Mutational analysis of a minibinder against a chitin-binding type-4 domain-containing protein

The target is a bacterial chitin-binding type-4 domain-containing protein.

Target sequence: MRPLLSLSLALAATAAMAPYAWAHFKLLEPASWIEENNLGDPQKLGPCGGTSANQAKGKAANPGTPTNMVTKVQGGQKLHIKLQETVFHPGHYRIALAVNSRAELPADPEVTTRDSDKGPWSVSAKIATSPKPPILMDGIFAHTSKQMDPWETDVTLPNISCPRCTLQIIQFMAEHGRNSDGDFSYHHCAELQITADPAKPIDKAWPAAK

Starting binder sequence: SPSVHVSEEEVKEAMDQMNSVISGAFAEGSSPDFIEALYELLEALKQAYLAGDYAVAAEKLEQVREQVAEHNRRQ

A model of the two together, with the target as the first chain:
């Protein structure tokens, strides 16, 4: 066994009480709805981040501190997405949009697990190959090795008007234990104000803004 | 001895190098227990530094650097 495994036995005595924290990302663009520390925390709790008291193991729940940032975008246009994976973990990301309520956001992806002596261990997550609302993009930034630069893409927004929409970005983590918050995914959200392009038809596949 | 110094730059560099070590461990098919130990060490460094516990952060930083050095010797 490597010398690090001896250290692991010492940490295992402590870690009998520790949550899994083996993946982290920061949402860099658009601006996050809550403040992110250098690792992007709090990000475990679905749908939009935070940490429950149960996950915090004797500390108070942390819902995050609001930024009050709202990103203004036009419907039918591309929105730039930039994120930094601050702790490498194999996996992929998904982007979703809620128009009227965060309850519209999709459940975390269906995860295939294997048994382990530490409980369920993630192997893969179901990826929507032809995403439908509320999912905008799925299976993006798929990786099994570290990338130094931030992950970046553009997502095309539906042509809708929404005074305050919620954009969700999640990180699915392969080869990871189950957390009480968020299972095998980490979660960030951004608040958007979408103004429909009047020259184009409204995208009726999405809910009408209230 | 009470003037243990751990800079943000040292911690960021060590974390980035450890991310590369962990990435390599996955690629080599290392055991889950070994990979878990690498993650737990990285987490201990991050938490000690963020808490301002620089004595512990310095200890964990040294251990991270040992893992990075071992990884580099295997290349």
């Amino acid at each position: 066994m490597r010398p690090l495994l001896s250290l692991s036995l010492a940490l295992a005595a402590t870690a009998a009480m520790a949550p899994y924290a083996w993946a982290h990302f920061k949402l860099l663009e658009p601006a996050s709805w809550i403040e992110e520390n250098n690792l992007g925390d709090p990000q475990k709790l679905g749908p939009c981040g935070g940490t429950s008291a149960n996950q915090a193991k004797g500390k108070a729940a942390n819902p995050g501190t609001p930024t009050n940032m709202v990103t203004k975008v036009q419907g039918g246009q591309k929105l730039h997405i930039k994120l930094q994976e601050t702790v490498f973990h194999p996996g992929h990301y998904r982007i979703a949009l809620a128009v009227n309520s965060r309850a519209e956001l999709p459940a975390d992806p269906e995860v295939t697990t294997r048994d382990s002596d530490k409980g369920p261990w993630s192997v893969s997550a179901k990826i929507a190959t032809s995403p439908k609302p509320p999912i905008l993009m799925d299976g993006i930034f798929a990786h099994t090795s570290k990338q130094m630069d931030p992950w970046e893409t553009d997502v095309t927004l539906p042509n809708i008007s929404c005074p305050r929409c919620t954009l969700q970005i999640i990180q699915f983590m392969a080869e990871h234990g189950r957390n009480s918050d968020g299972d095998f995914s980490y979660h960030h959200c951004a608040e958007l104000q979408i103004t429909a392009d009047p020259a184009k038809p409204i995208d009726k596949a999405w809910p009408a803004a209230k | 001895s009470p003037s243990v110094h751990v800079s943000e730059e040292e911690v960021k560099e060590a974390m980035d190098q450890m991310n590369s070590v962990i990435s390599g461990a996955f690629a080599e098919g290392s055991s889950p227990d070994f990979i878990e130990a690498l993650y737990e060490l990285l987490e201990a460094l991050k938490q000690a530094y963020l808490a301002g516990d620089y004595a512990v952060a310095a200890e964990k930083l040294e251990q991270v650097r040992e893992q990075v050095a071992e990884h580099n010797r295997r290349q």

All structures and binding effects described here are computed predictions, and none has been measured.

The first candidate carries the binder mutations E28→S/K46→L/A55→R. K46, in helix 2, rests against target L39, while E28 in helix 1 and A55 in helix 3 make no lasting target contact. Predicted binding is stronger, and this candidate becomes the parent sequence. L46 still meets target L39, the pose shifts, and binder L42 gains a contact with target V87. S28 and R55 stay off the interface. Pairing two leucines plausibly suits this nonpolar spot, but the gain cannot be assigned to any one mutation.

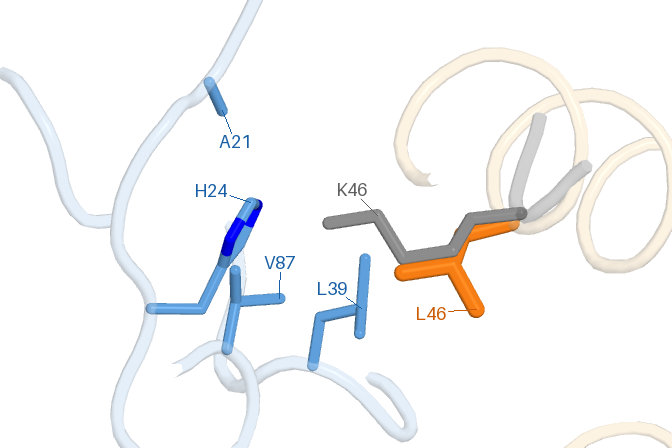
K46→L is shown with the old side chain in gray, the new one in orange, and target A21, H24, L39 and V87 in blue. In every panel, a dashed line is a polar contact in that particular model; the text counts only contacts that most of the models share.

The second candidate, Y54→H, alters a helix 3 residue that does not engage the target. Predicted binding is essentially unchanged, and the parent sequence is kept. The pose moves and binder M15 reaches target T86, but H54 finds no partner, which probably explains the lack of effect.

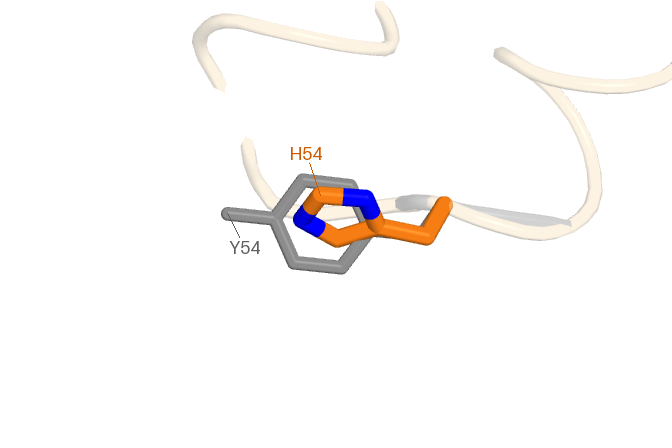
Y54→H is shown with the old binder overlaid on the new pose and no target residue near enough to draw.

In helix 1, K12→I replaces a lysine with no persistent target contact. The candidate is superior by the score and becomes the parent sequence. I12 also stays off the target, while nearby binder M15 gains a contact with target T86. That contact brings no benefit in the Y54→H candidate, so the contacts do not explain this gain.

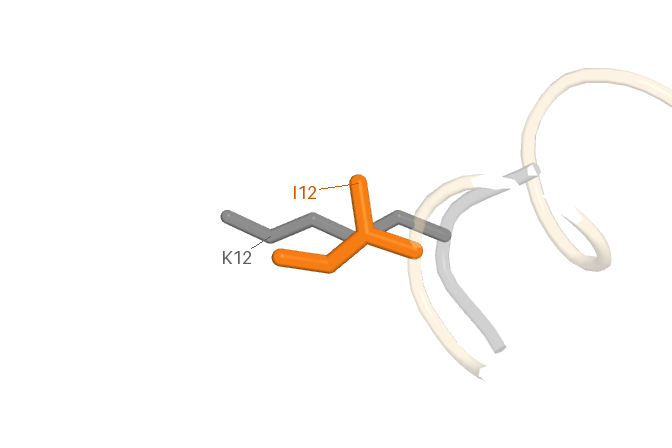
K12→I is shown with no target residue within drawing range.

F26→M changes a helix 1 ring that lies against target F88, P90 and E175. Predicted binding is much weaker, and the mutation is dropped. Methionine keeps the same neighbors, but the pose shifts. The salt bridges from binder D16 to target K146 and from binder D33 to target K118 disappear, while binder E40 pairs with K118 and binder M15 meets target L39. A flexible chain probably fits the target's phenylalanine and proline rings less well than a flat aromatic face does.

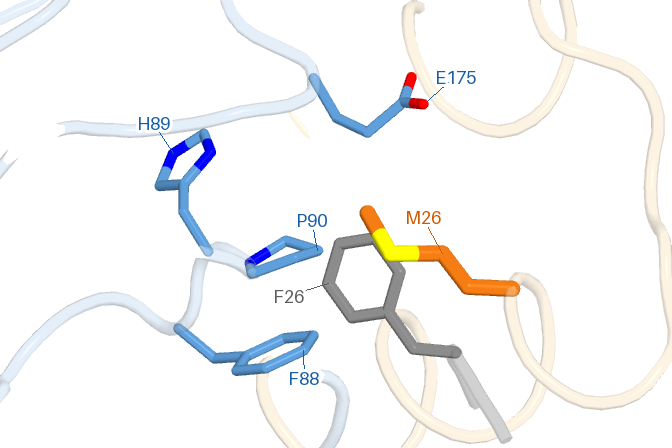
F26→M is shown beside target F88, H89, P90 and E175.

The next candidate combines S23→F/F26→D/E36→A. In helix 1, S23 touches target F88, S145 and K146 and hydrogen-bonds to the K146 backbone, and F26 covers target F88, P90 and E175. In helix 2, E36 forms a salt bridge with target K118. This candidate is far inferior by the score and is discarded. No reliable bound arrangement emerges. Crowding at position 23, a charge against nonpolar rings and the loss of the salt bridge could each contribute.

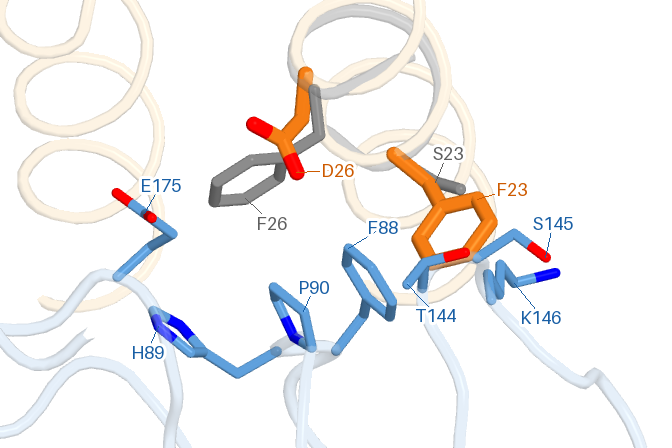
S23→F and F26→D are overlaid on the parent pose, with target F88, H89, P90, T144, S145, K146 and E175.

N19→V replaces a helix 1 asparagine that hydrogen-bonds to the backbone of target T86 and F88 and touches target V87, F88 and K146. Predicted binding becomes far weaker, so N19 stays. The mutant cannot be placed on the target with confidence. Valine's side chain cannot form hydrogen bonds, which suggests that the amide helps hold helix 1 in register with the target backbone.

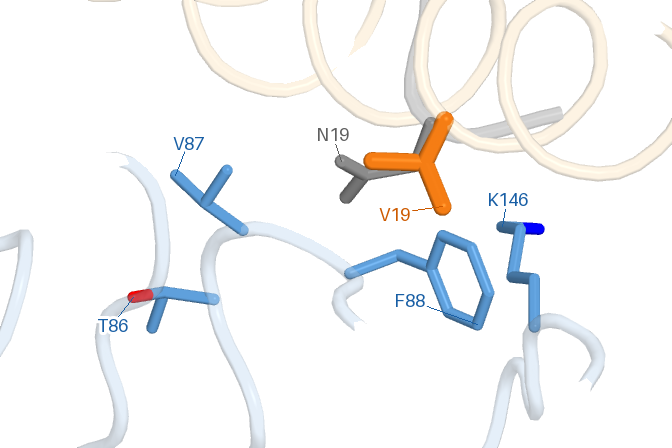
N19→V is overlaid on the parent pose, with target T86, V87, F88 and K146.

In helix 2, L50→H alters a leucine in contact with target L39. The result is inferior by the score and is not retained. H50 only grazes target N37, and binder L42 loses target V87, although binder M15 picks up target L39. The more polar histidine probably disrupts a small hydrophobic patch formed by the helix 2 leucines.

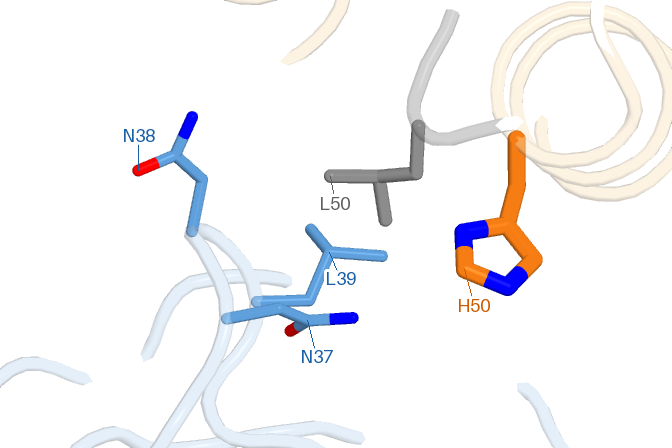
L50→H is shown near target N37, N38 and L39.

Y39→W enlarges a helix 2 residue that sits against target W22, V87 and H89 and hydrogen-bonds to H89 and the target F88 backbone. Predicted binding is weaker, and tyrosine is kept. Tryptophan preserves the backbone bond and still touches W22 and H89, but it trades V87 for target P90 and loses the hydrogen bond to H89. The site appears to prefer the shape and hydroxyl group of tyrosine.

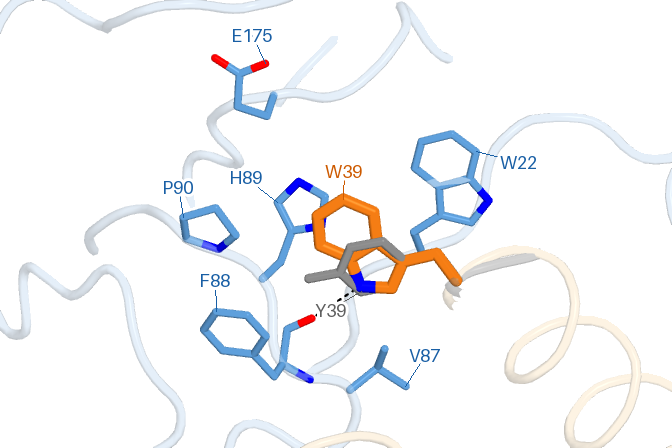
Y39→W is shown with the old binder overlaid on the new pose, beside target W22, V87, F88, H89, P90 and E175.

Y39→D puts a short acidic side chain in place of the same ring, amid target W22, V87, F88 and H89. By the score this candidate is far inferior, and the parent sequence stands. Its position on the target is uncertain. Aspartate probably lacks both the reach for tyrosine's hydrogen bonds and the aromatic surface that tryptophan still supplies.

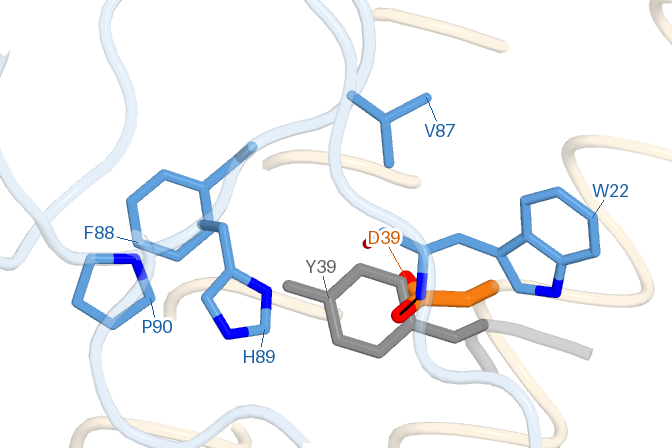
Y39→D is shown with target W22, V87, F88, H89 and P90.

M15→R changes a helix 1 methionine that leans on target T86. Predicted binding is much stronger, and the candidate becomes the parent sequence. R15 keeps that contact and adds a hydrogen bond to the T86 backbone, while the salt bridge between binder D16 and target K146 is lost. Arginine likely suits the position because its long stem packs much as methionine does and its tip can donate to a backbone carbonyl.

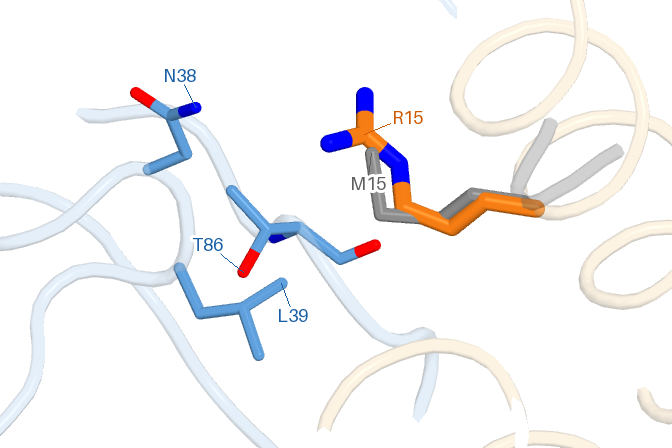
M15→R is shown beside target N38, L39 and T86.

The combination I22→R/F26→M/Q47→W spans helices 1 and 2. I22 contacts target F88, F26 contacts target F88, P90 and E175, and Q47 only brushes target H24, L39 and D41. Predicted binding is far weaker, and none of the mutations is adopted. No dependable pose is found. F26→M is already damaging alone in an earlier parent sequence, and a charge beside F88 may add to the cost, but the separate effects are unresolved.

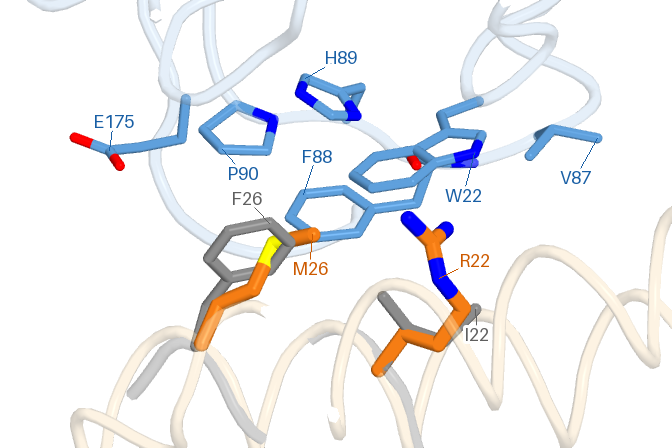
F26→M and I22→R are overlaid on the parent pose, with target W22, V87, F88, H89, P90 and E175.

F34→R replaces a helix 2 phenylalanine that has no regular partner on the target. The candidate is about level by the score, so the parent sequence is unchanged. R34 has no partner either, and the position probably tolerates this change in chemistry because it lies outside the interface.

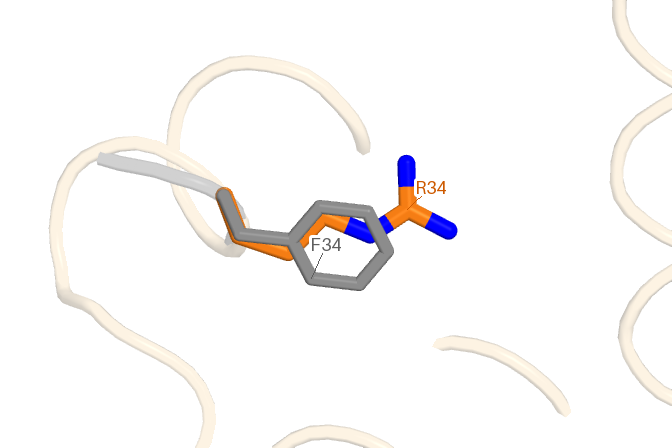
F34→R is shown with the old binder overlaid on the new pose and no target residue in range.

R15→G/Y39→E/L42→P alters the arginine bonded to target T86, the tyrosine set among target W22, V87, F88 and H89, and a helix 2 leucine touching V87. The candidate proves far inferior by the score and is set aside. It yields no trustworthy bound structure. Glycine removes the arginine's hydrogen bond, glutamate removes the ring, and proline may distort helix 2, so any of them could be responsible.

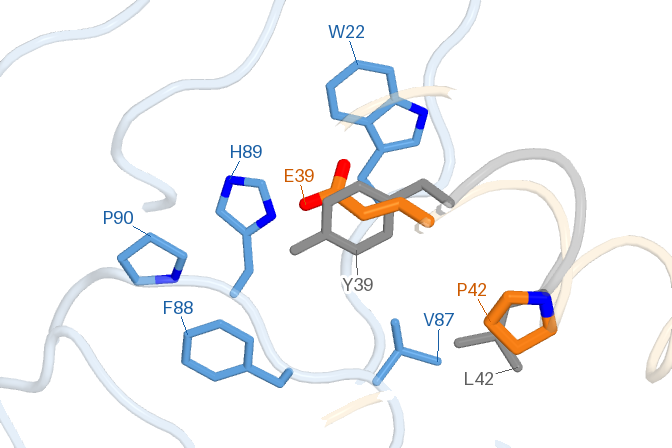
Y39→E and L42→P are overlaid on the parent pose, with target W22, V87, F88, H89 and P90.

E9→A shortens a helix 1 glutamate that makes no sustained contact with the target. Predicted binding stays about the same, and the mutation is not carried forward. Alanine also remains off the interface, suggesting that this charge matters little.

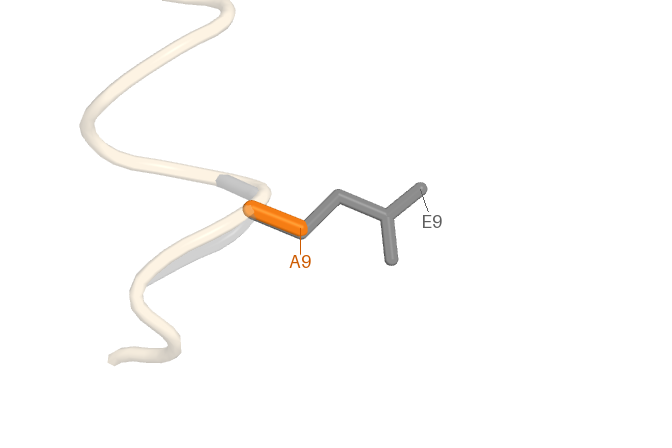
E9→A is shown with the old binder overlaid on the new pose and no target residue close enough to draw.

I22→W enlarges the helix 1 isoleucine that rests on target F88. Predicted binding is much weaker, and isoleucine is retained. The mutant has no well-defined placement on the target. The indole is probably too bulky for the space beside F88, so hydrophobicity alone appears insufficient here.

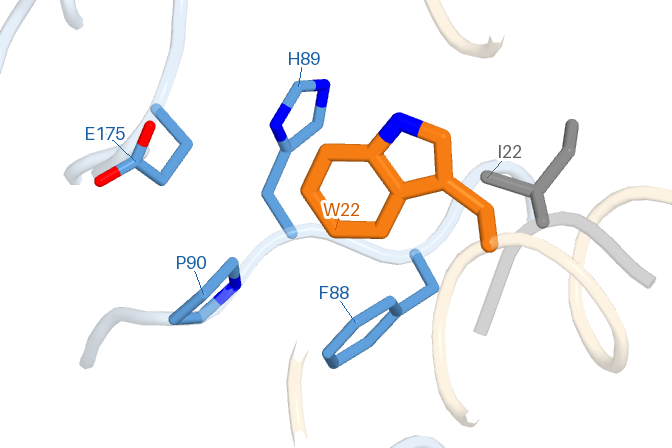
I22→W is shown with target F88, H89, P90 and E175.

The best design overall carries K12→I/M15→R/E28→S/K46→L/A55→R. Its predicted binding is much stronger than that of the starting design, and its interface is modelled with confidence.

Final binder sequence: SPSVHVSEEEVIEARDQMNSVISGAFASGSSPDFIEALYELLEALLQAYLAGDYRVAAEKLEQVREQVAEHNRRQ

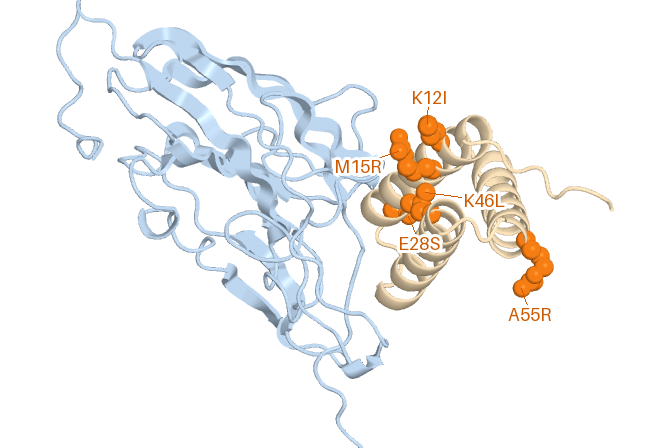
The final complex is shown with the target in pale blue, the binder in pale orange and the side chains that differ from the start as orange spheres.

The predictions favor a binder that hydrogen-bonds to the target backbone at T86 and F88 and fits closely around target F88, H89 and P90. On helix 1, this calls for a long hydrogen-bond donor at position 15 (arginine), an amide at 19 (asparagine), a medium aliphatic side chain at 22 (isoleucine) and an aromatic ring at 26 (phenylalanine). On helix 2, tyrosine is preferred at 39, with leucines at 42, 46 and 50 facing target V87 and L39. Binder S23 bonds to the target K146 backbone, and binder D33 and E36 pair with target K118, although these residues, like L42 and L46, are not tested individually.

The predictions disfavor removing the amide at binder position 19 or the ring at 26, placing tryptophan at 22 or 39, an acid at 39, or histidine at 50. The mutations at positions 9, 34 and 54, outside the interface, make little predicted difference, but K12→I shows that a residue without direct contact can still matter.